The target is a type 1 periplasmic binding fold superfamily protein from Flavobacteriaceae.

Target sequence: MMNLSKFLTVFFAAALILTSCSSDDDAPPPVTPEEVVTTMVVTLTDGTDTVTLRFFDEDGADGPTEPTGTVSGALKASTTYTGSISILNETEDPAENVNEEIQEEADDHQFFYIPTNLGVSTTYTDKESDYENANGVQFTSENPVGLTFTMTTTADTGDGMLRFVLRHEPNKDAAGVSGGDITNAGGDPDIDWTFNVSVE

Starting nanobody, numbered sequentially along its chain: EVQLQESGGGLVQAGGSLRLSCAASGSSGIFYLMGWYRQAPGKQREVVAVIPYVGVASYVDSVKGRFTISRDNAKNTVYLQMNSLKPEDTAVYYCNVFIVGPKDTEEWGKGTLVTVSS

This is the structural model for those sequences.
């Protein structure tokens, strides 16, 4: 026995869907699953001390609450730091390891480190071939991902900003992109968070 | 209030191994960064290794390849496996944790002495 509401709903809904989808044979890229990212912790270590940058967005990107960023201390001038990035979704219990997803899609993710009024240079220290995809198969490509990096401060002191951007599906082969220039990267922003930083 | 319980220090011959442990308790949140620092007599305290809740550990150059930091997130416990110990590794080793709240908070252990004899 078929309910009248099931019969009517399916029939009319199917007709409307067919009409509205007349020309949609879209590009092949699969839709990546959305991840909620609540937390980014960046650790900068110079061999004697650690500076920690934390961004926390309770609601994720779409929520009404403005995210907060904290910095544990000033960077030293003329100093090289080893940097690493830790990314979590704390809406899950236990918190979800978002680094693992980035690593499993290493060829589809790249971080960019964008200073403003801050005398720093950065170099990627990881690459796609450091990681394995979701099937446990190591990537053979060699473009950067950016979960680890070095950062070297100049002798200049003062206050500035450091912006961390994670792009999903960037064109890493485009001019400048694999070297850390976001200009031609394309893709979608997964993370775009800025810290106020001091150099002393 | 956060409490840190360190263990595993002692006297060992050069080339030997030790494993340090530090259990953290007293927070309902995440210990985002756990690590080990050391201070040799007459020297400043220095980082040895740090490990985030997820992600890649960092090491000072002098211990790379000899020391391994790890953590058990279910127990909020950080470990330092120290292999191929050298007399230069002699120091008081301190557990450190970083806790996120309205204001970032660090807590330090009381330290455990590691002595490496030649």
């Amino acid at each position: 026995m078929m309910n009248l509401s099931k019969f009517l709903t399916v029939f009319f809904a199917a007709a409307l869907i067919l009409t509205s989808c007349s020309s949609d044979d879209d590009a092949p890229p699969p839709v990546t699953p959305e991840e909620v990212v609540t937390t980014m912790v960046v650790t900068l270590t110079d061999g004697t001390d650690t500076v920690t940058l934390r961004f926390f967005d309770e609601d994720g990107a779409d929520g009404p609450t403005e995210p907060t960023g904290t910095v544990s201390g000033a960077l030293k001038a003329s100093t090289t730091y080893t940097g690493s990035i830790s990314i979590l979704n704390e809406t899950e219990d236990p918190a979800e390891n978002v680094n693992e997803e980035i690593q499993e899609e290493a060829d589809d993710h790249q971080f960019f480190y964008i200073p403003t009024n801050l005398g720093v240079s950065t170099t990627y220290t990881d690459k796609e071939s450091d990681y394995e995809n979701a099937n446990g198969v190591q990537f053979t490509s060699e473009n950067p991902v950016g979960l680890t990096f070095t950062m070297t401060t100049t002798a200049d002191t003062g206050d500035g900003m450091l912006r961390f951007v994670l792009r999903h599906e960037p064109n890493k082969d485009a001019a400048g992109v694999s070297g850390g220039d976001i200009t031609n990267a394309g893709g979608d922003p997964d993370i775009d968070w800025t810290f106020n930083v001091s150099v002393e | 209030e956060v409490q840190l319980q360190e263990s595993g220090g002692g006297l060992v011959q050069a080339g030997g191994s030790l494993r340090l442990s530090c259990a953290a308790s007293g927070s309902s949140g995440i210990f985002y960064l756990m690590g080990w620092y050391r201070q040799a007599p007459g020297k400043q305290r220095e980082v040895v290794a740090v490990i985030p809740y997820v992600g890649v550990a960092s090491y000072v150059d002098s211990v790379k390849g000899r020391f391994t930091i790890s953590r058990d997130n279910a127990k909020n416990t950080v470990y330092l496996q120290m292999n191929s110990l050298k007399p230069e590794d002699t120091a008081v080793y301190y557990c450190n944790v970083f806790i996120v709240g309205p204001k970032d908070t660090e807590e330090w252990g009381k330290g455990t002495l590691v002595t490496v004899s030649s």

All structures and binding changes here are computed predictions, not experimental observations.

Problem: Does S58Q, in the binder's CDR2, improve predicted binding over the starting design?

Solution: Yes, greatly, and the change is kept. Serine only grazes target Thr82 and Ser84. Glutamine hydrogen-bonds to both, including the Thr82 backbone, and rests against target Thr45. Its longer reach and neutral amide probably suit these hydroxyl-rich strands.

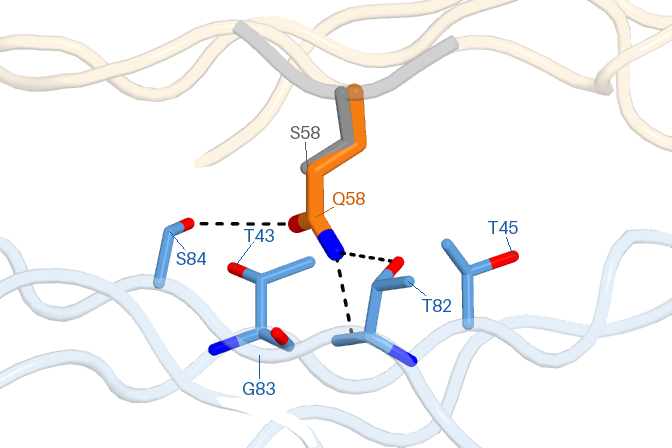
S58Q near target Thr45, Thr82 and Ser84, with the old side chain gray, the new one orange and target residues blue. Here and below, any dashes link polar atoms that lie close in one sampled model; the text goes by what most predictions agree on, which may be fewer bonds.

Problem: If F98W, in CDR3, is the only difference from the best design so far, does predicted binding stay the same?

Solution: No, it increases, and this change is also kept. Phenylalanine just brushes target Thr52, whereas tryptophan lies against Thr52 and Arg54. The larger ring seems to bridge a gap to this strand.

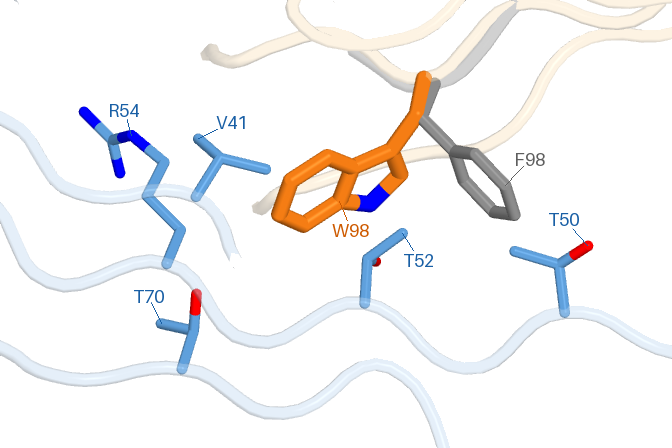
F98W beside target Thr52 and Arg54.

Problem: Is the CDR2 mutant V54A predicted to be the better binder?

Solution: No, it is predicted to be much worse, so valine stays. Alanine retains the backbone hydrogen bond to target Ser86 and the contact with Asn97, but no longer nestles against Ser86 and Leu88. Valine's branches probably supply a close fit that a lone methyl cannot.

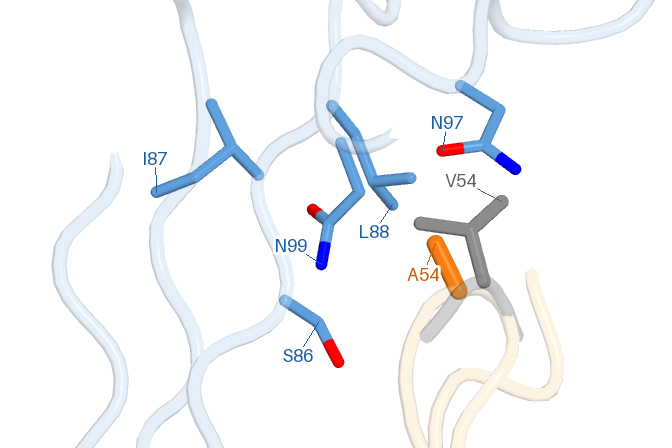
V54A among target Ser86, Leu88 and Asn97.

Problem: Does G55K, in CDR2, enhance predicted affinity over the best design so far?

Solution: No, it is sharply diminished, and glycine stays. Glycine sits at the edge of target Asn99, while the lysine mutant cannot be placed reliably on the target. The loop may need glycine's small size or backbone freedom, though no contacts are available to tell.

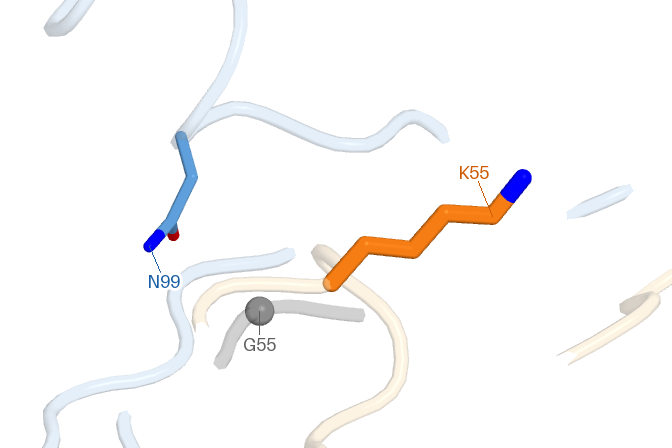
G55K near target Asn99.

Problem: Would ordering W98T, a CDR3 mutant, be expected to give a better binder?

Solution: No, a far worse one is expected, so tryptophan remains. Threonine loses the ring's contact with target Arg54 and scarcely reaches Thr52. Together with the phenylalanine result, this suggests that the position needs a broad side chain.

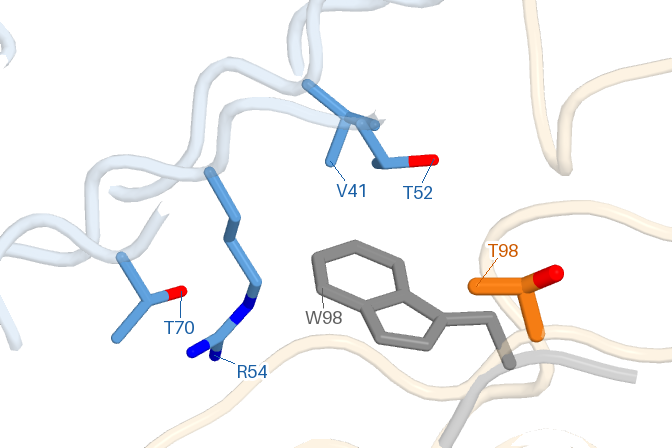
W98T facing target Thr52 and Arg54.

Problem: Is the target predicted to be bound less tightly after V54N in CDR2?

Solution: Yes, much less tightly, and the mutant is dropped. Valine fits against target Ser86, Leu88 and Asn97, but asparagine yields no trustworthy binding arrangement. A polar amide may be a poor substitute for compact hydrocarbon beside Leu88.

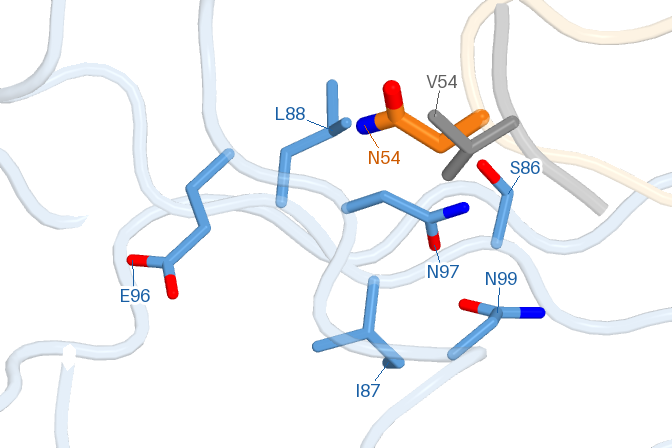
V54N laid onto the earlier design's pose, near target Ser86, Leu88 and Asn97.

Problem: Compared with the best design so far, does Y53F in CDR2 improve predicted binding?

Solution: No, it declines, so tyrosine stays. Both rings lean on target Leu88, and the contacts do not explain why removing the hydroxyl matters.

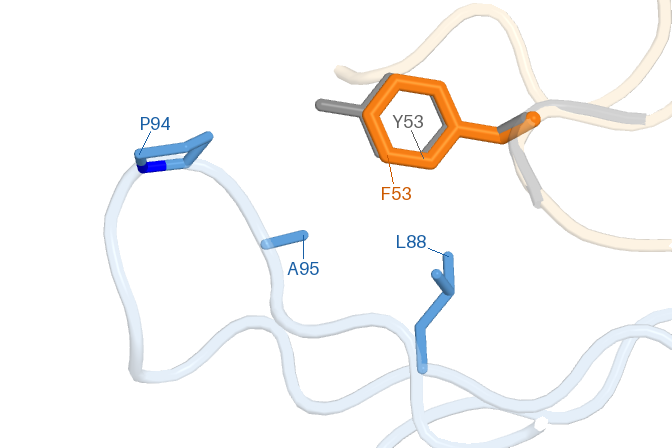
Y53F beside target Leu88, Pro94 and Ala95.

Problem: With P52S in CDR2 as the only difference, does predicted binding hold steady?

Solution: No, it decreases steeply, and proline is retained. Serine turns a glancing contact with target Ser86 into a hydrogen bond. However, binder Val54 loses its backbone hydrogen bond to that same residue, and binder Val56 leaves target Thr148. Proline's rigid ring probably holds the loop in shape.

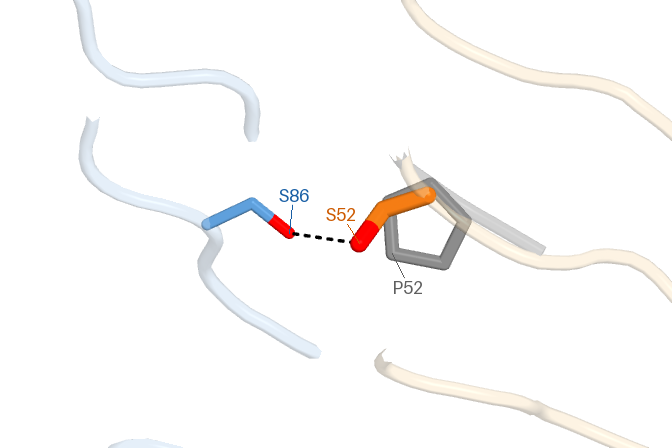
P52S next to target Ser86.

Problem: Does the CDR2 mutant Q58E come out as the better binder in the predictions?

Solution: No, it comes out far worse, so glutamine stays. Both residues touch target Thr45 and hydrogen-bond to Ser84, so the contacts offer no explanation. Glutamate adds negative charge near an acidic target and lacks the amide's hydrogen-bond donor, and either could be costly.

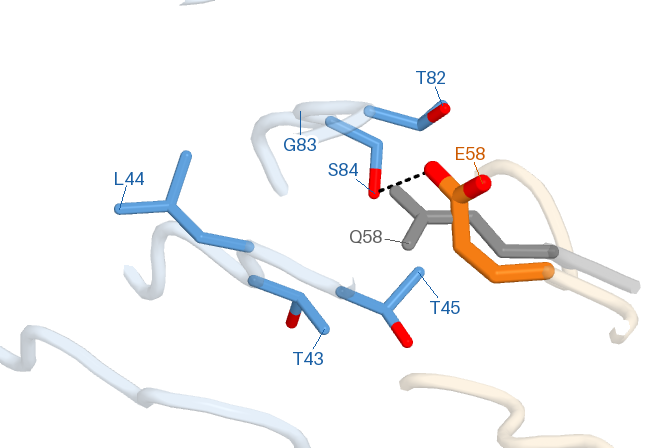
Q58E near target Thr45, Thr82 and Ser84.

Problem: Does the CDR1 mutant I30V show enhanced computed affinity?

Solution: No, it is greatly diminished, and isoleucine remains. Isoleucine presses against target Glu90, which the shorter valine hardly reaches. The extra carbon apparently helps the binder meet this target loop.

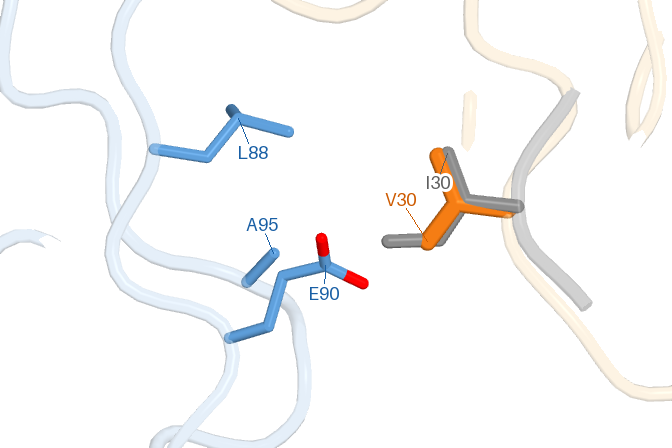
I30V near target Leu88 and Glu90.

Problem: Should ordering Y32H, in CDR1, be expected to yield a better binder than the best design so far?

Solution: Yes, a better binder is predicted, and the change is kept. Histidine preserves tyrosine's contact with target Thr39 and its hydrogen bond to Glu90, but gives up Val41, Arg54 and Leu88. Binder Ile30 now reaches target Leu88, and binder Val47 shifts from target Gly47 to Asp49 and Thr50, while binder Leu33 and Tyr37 lose their hold. The smaller ring may let the binder settle differently, though these mixed contacts do not establish the cause.

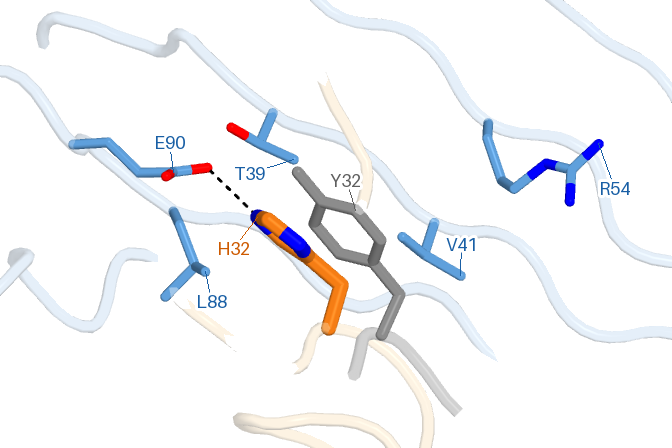
Y32H among target Thr39, Val41, Arg54, Leu88 and Glu90.

Problem: Will V100I, in CDR3, loosen the predicted grip on the target?

Solution: No, the grip is about equally tight, and valine stays. Both side chains meet target Thr39, Arg54 and Phe56, although binder Ile30 loses target Leu88 in the mutant. The site seems to accept either branched hydrophobic residue.

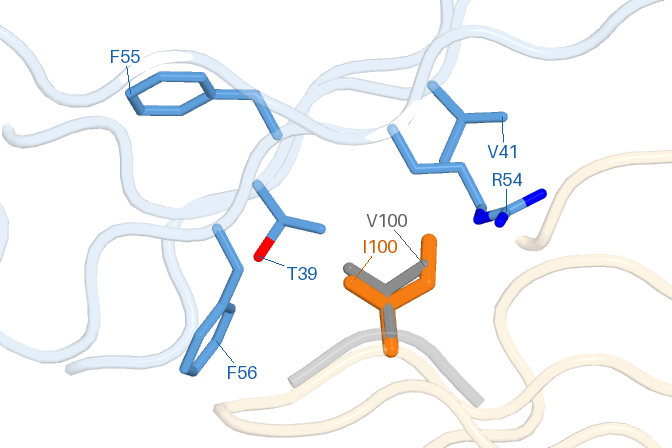
V100I beside target Thr39, Arg54 and Phe56.

Problem: Has modelled binding improved in the CDR3 mutant G101L?

Solution: No, it has declined, so glycine is kept. Leucine rests against target Phe56, which glycine only skims. However, binder Pro102 loses Phe56, binder Val100 loses target Thr39, and binder Asp61 loses its close fit against target Gly47. The added bulk probably displaces its neighbours, and a restored hydrogen bond from binder Tyr37 to target Thr50 does not appear to compensate.

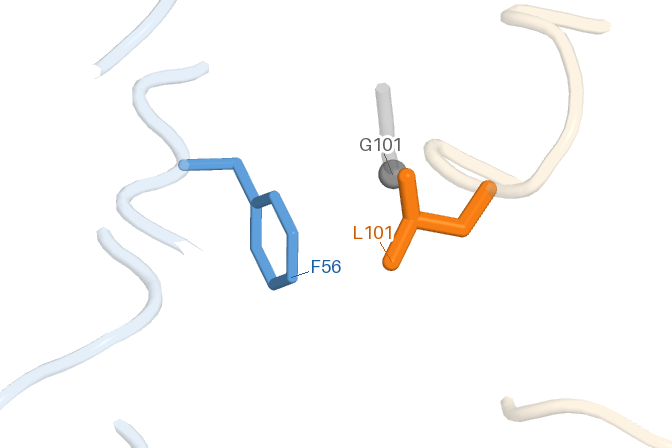
G101L next to target Phe56.

Problem: If only V54L, in CDR2, separates a mutant from the best design so far, is predicted binding unchanged?

Solution: No, it falls a long way, and valine stays. Valine tucks against target Leu88, Asn97 and Asn99, whereas leucine gives no dependable model of the complex. Hydrophobicity alone seems insufficient, and the longer side chain may not fit.

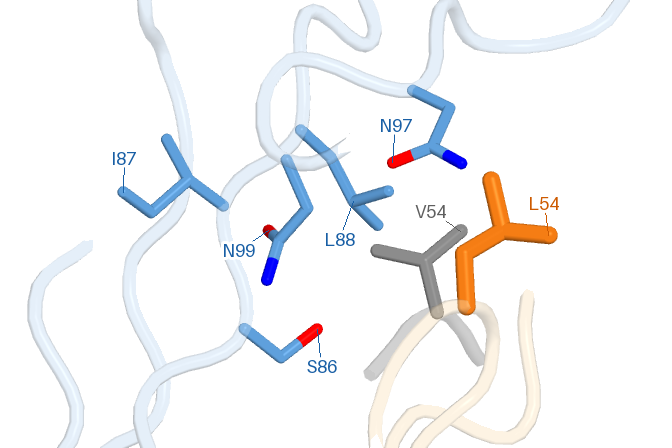
V54L among target Leu88, Asn97 and Asn99.

Problem: Is V54S, in CDR2, predicted to make the better binder?

Solution: No, a much worse one, and it is set aside. Serine keeps the backbone hydrogen bond to target Ser86 and adds side-chain bonds to Ser86, Asn97, Asn99 and the Ile87 backbone. Yet contact with target Leu88 disappears, and binder Asp61 detaches from target Gly47. Alongside alanine, asparagine and leucine, this suggests that valine's shape and nonpolar surface matter more than extra hydrogen bonds.

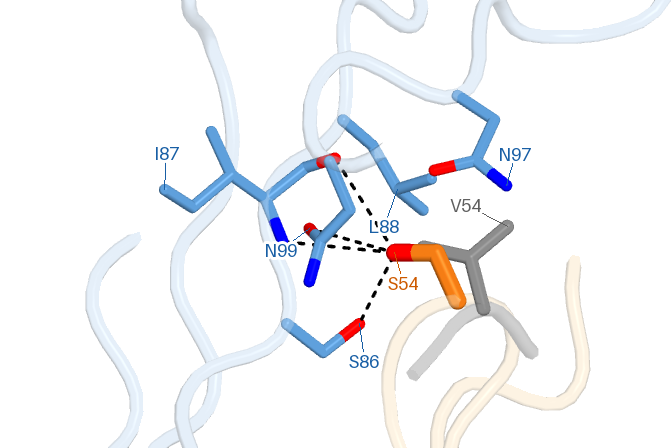
V54S among target Ser86, Ile87, Leu88, Asn97 and Asn99.

The best design overall carries S58Q, F98W and Y32H. It has a confidently modelled interface and is predicted to bind far better than the start.

Final sequence: EVQLQESGGGLVQAGGSLRLSCAASGSSGIFHLMGWYRQAPGKQREVVAVIPYVGVAQYVDSVKGRFTISRDNAKNTVYLQMNSLKPEDTAVYYCNVWIVGPKDTEEWGKGTLVTVSS

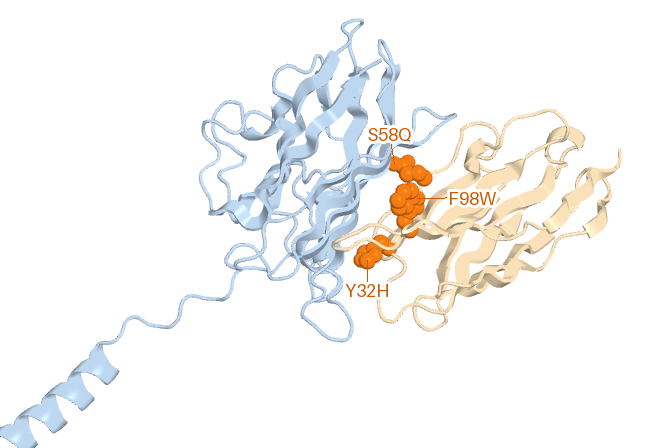
The final complex, with the target pale blue, the binder pale orange and side chains that differ from the start as orange spheres.

Against this target, the predictions favor a long, neutral hydrogen-bonding side chain at binder position 58, glutamine, reaching target Thr43, Thr45, Thr82 and Ser84. They favor a large aromatic at binder position 98 against target Arg54, and valine or isoleucine at 100 beside target Thr39, Arg54 and Phe56. Near target Glu90, they prefer isoleucine at binder position 30 and histidine at 32. Around target Ser86, Leu88, Asn97 and Asn99, they favor leaving binder Pro52, Tyr53, Val54 and Gly55 intact.

The predictions argue against glutamate at binder position 58, smaller side chains at 30 or 98, bulk in place of Gly55 or Gly101, and every tested replacement for Val54. They also warn against gaining a contact at the expense of those its neighbours already make.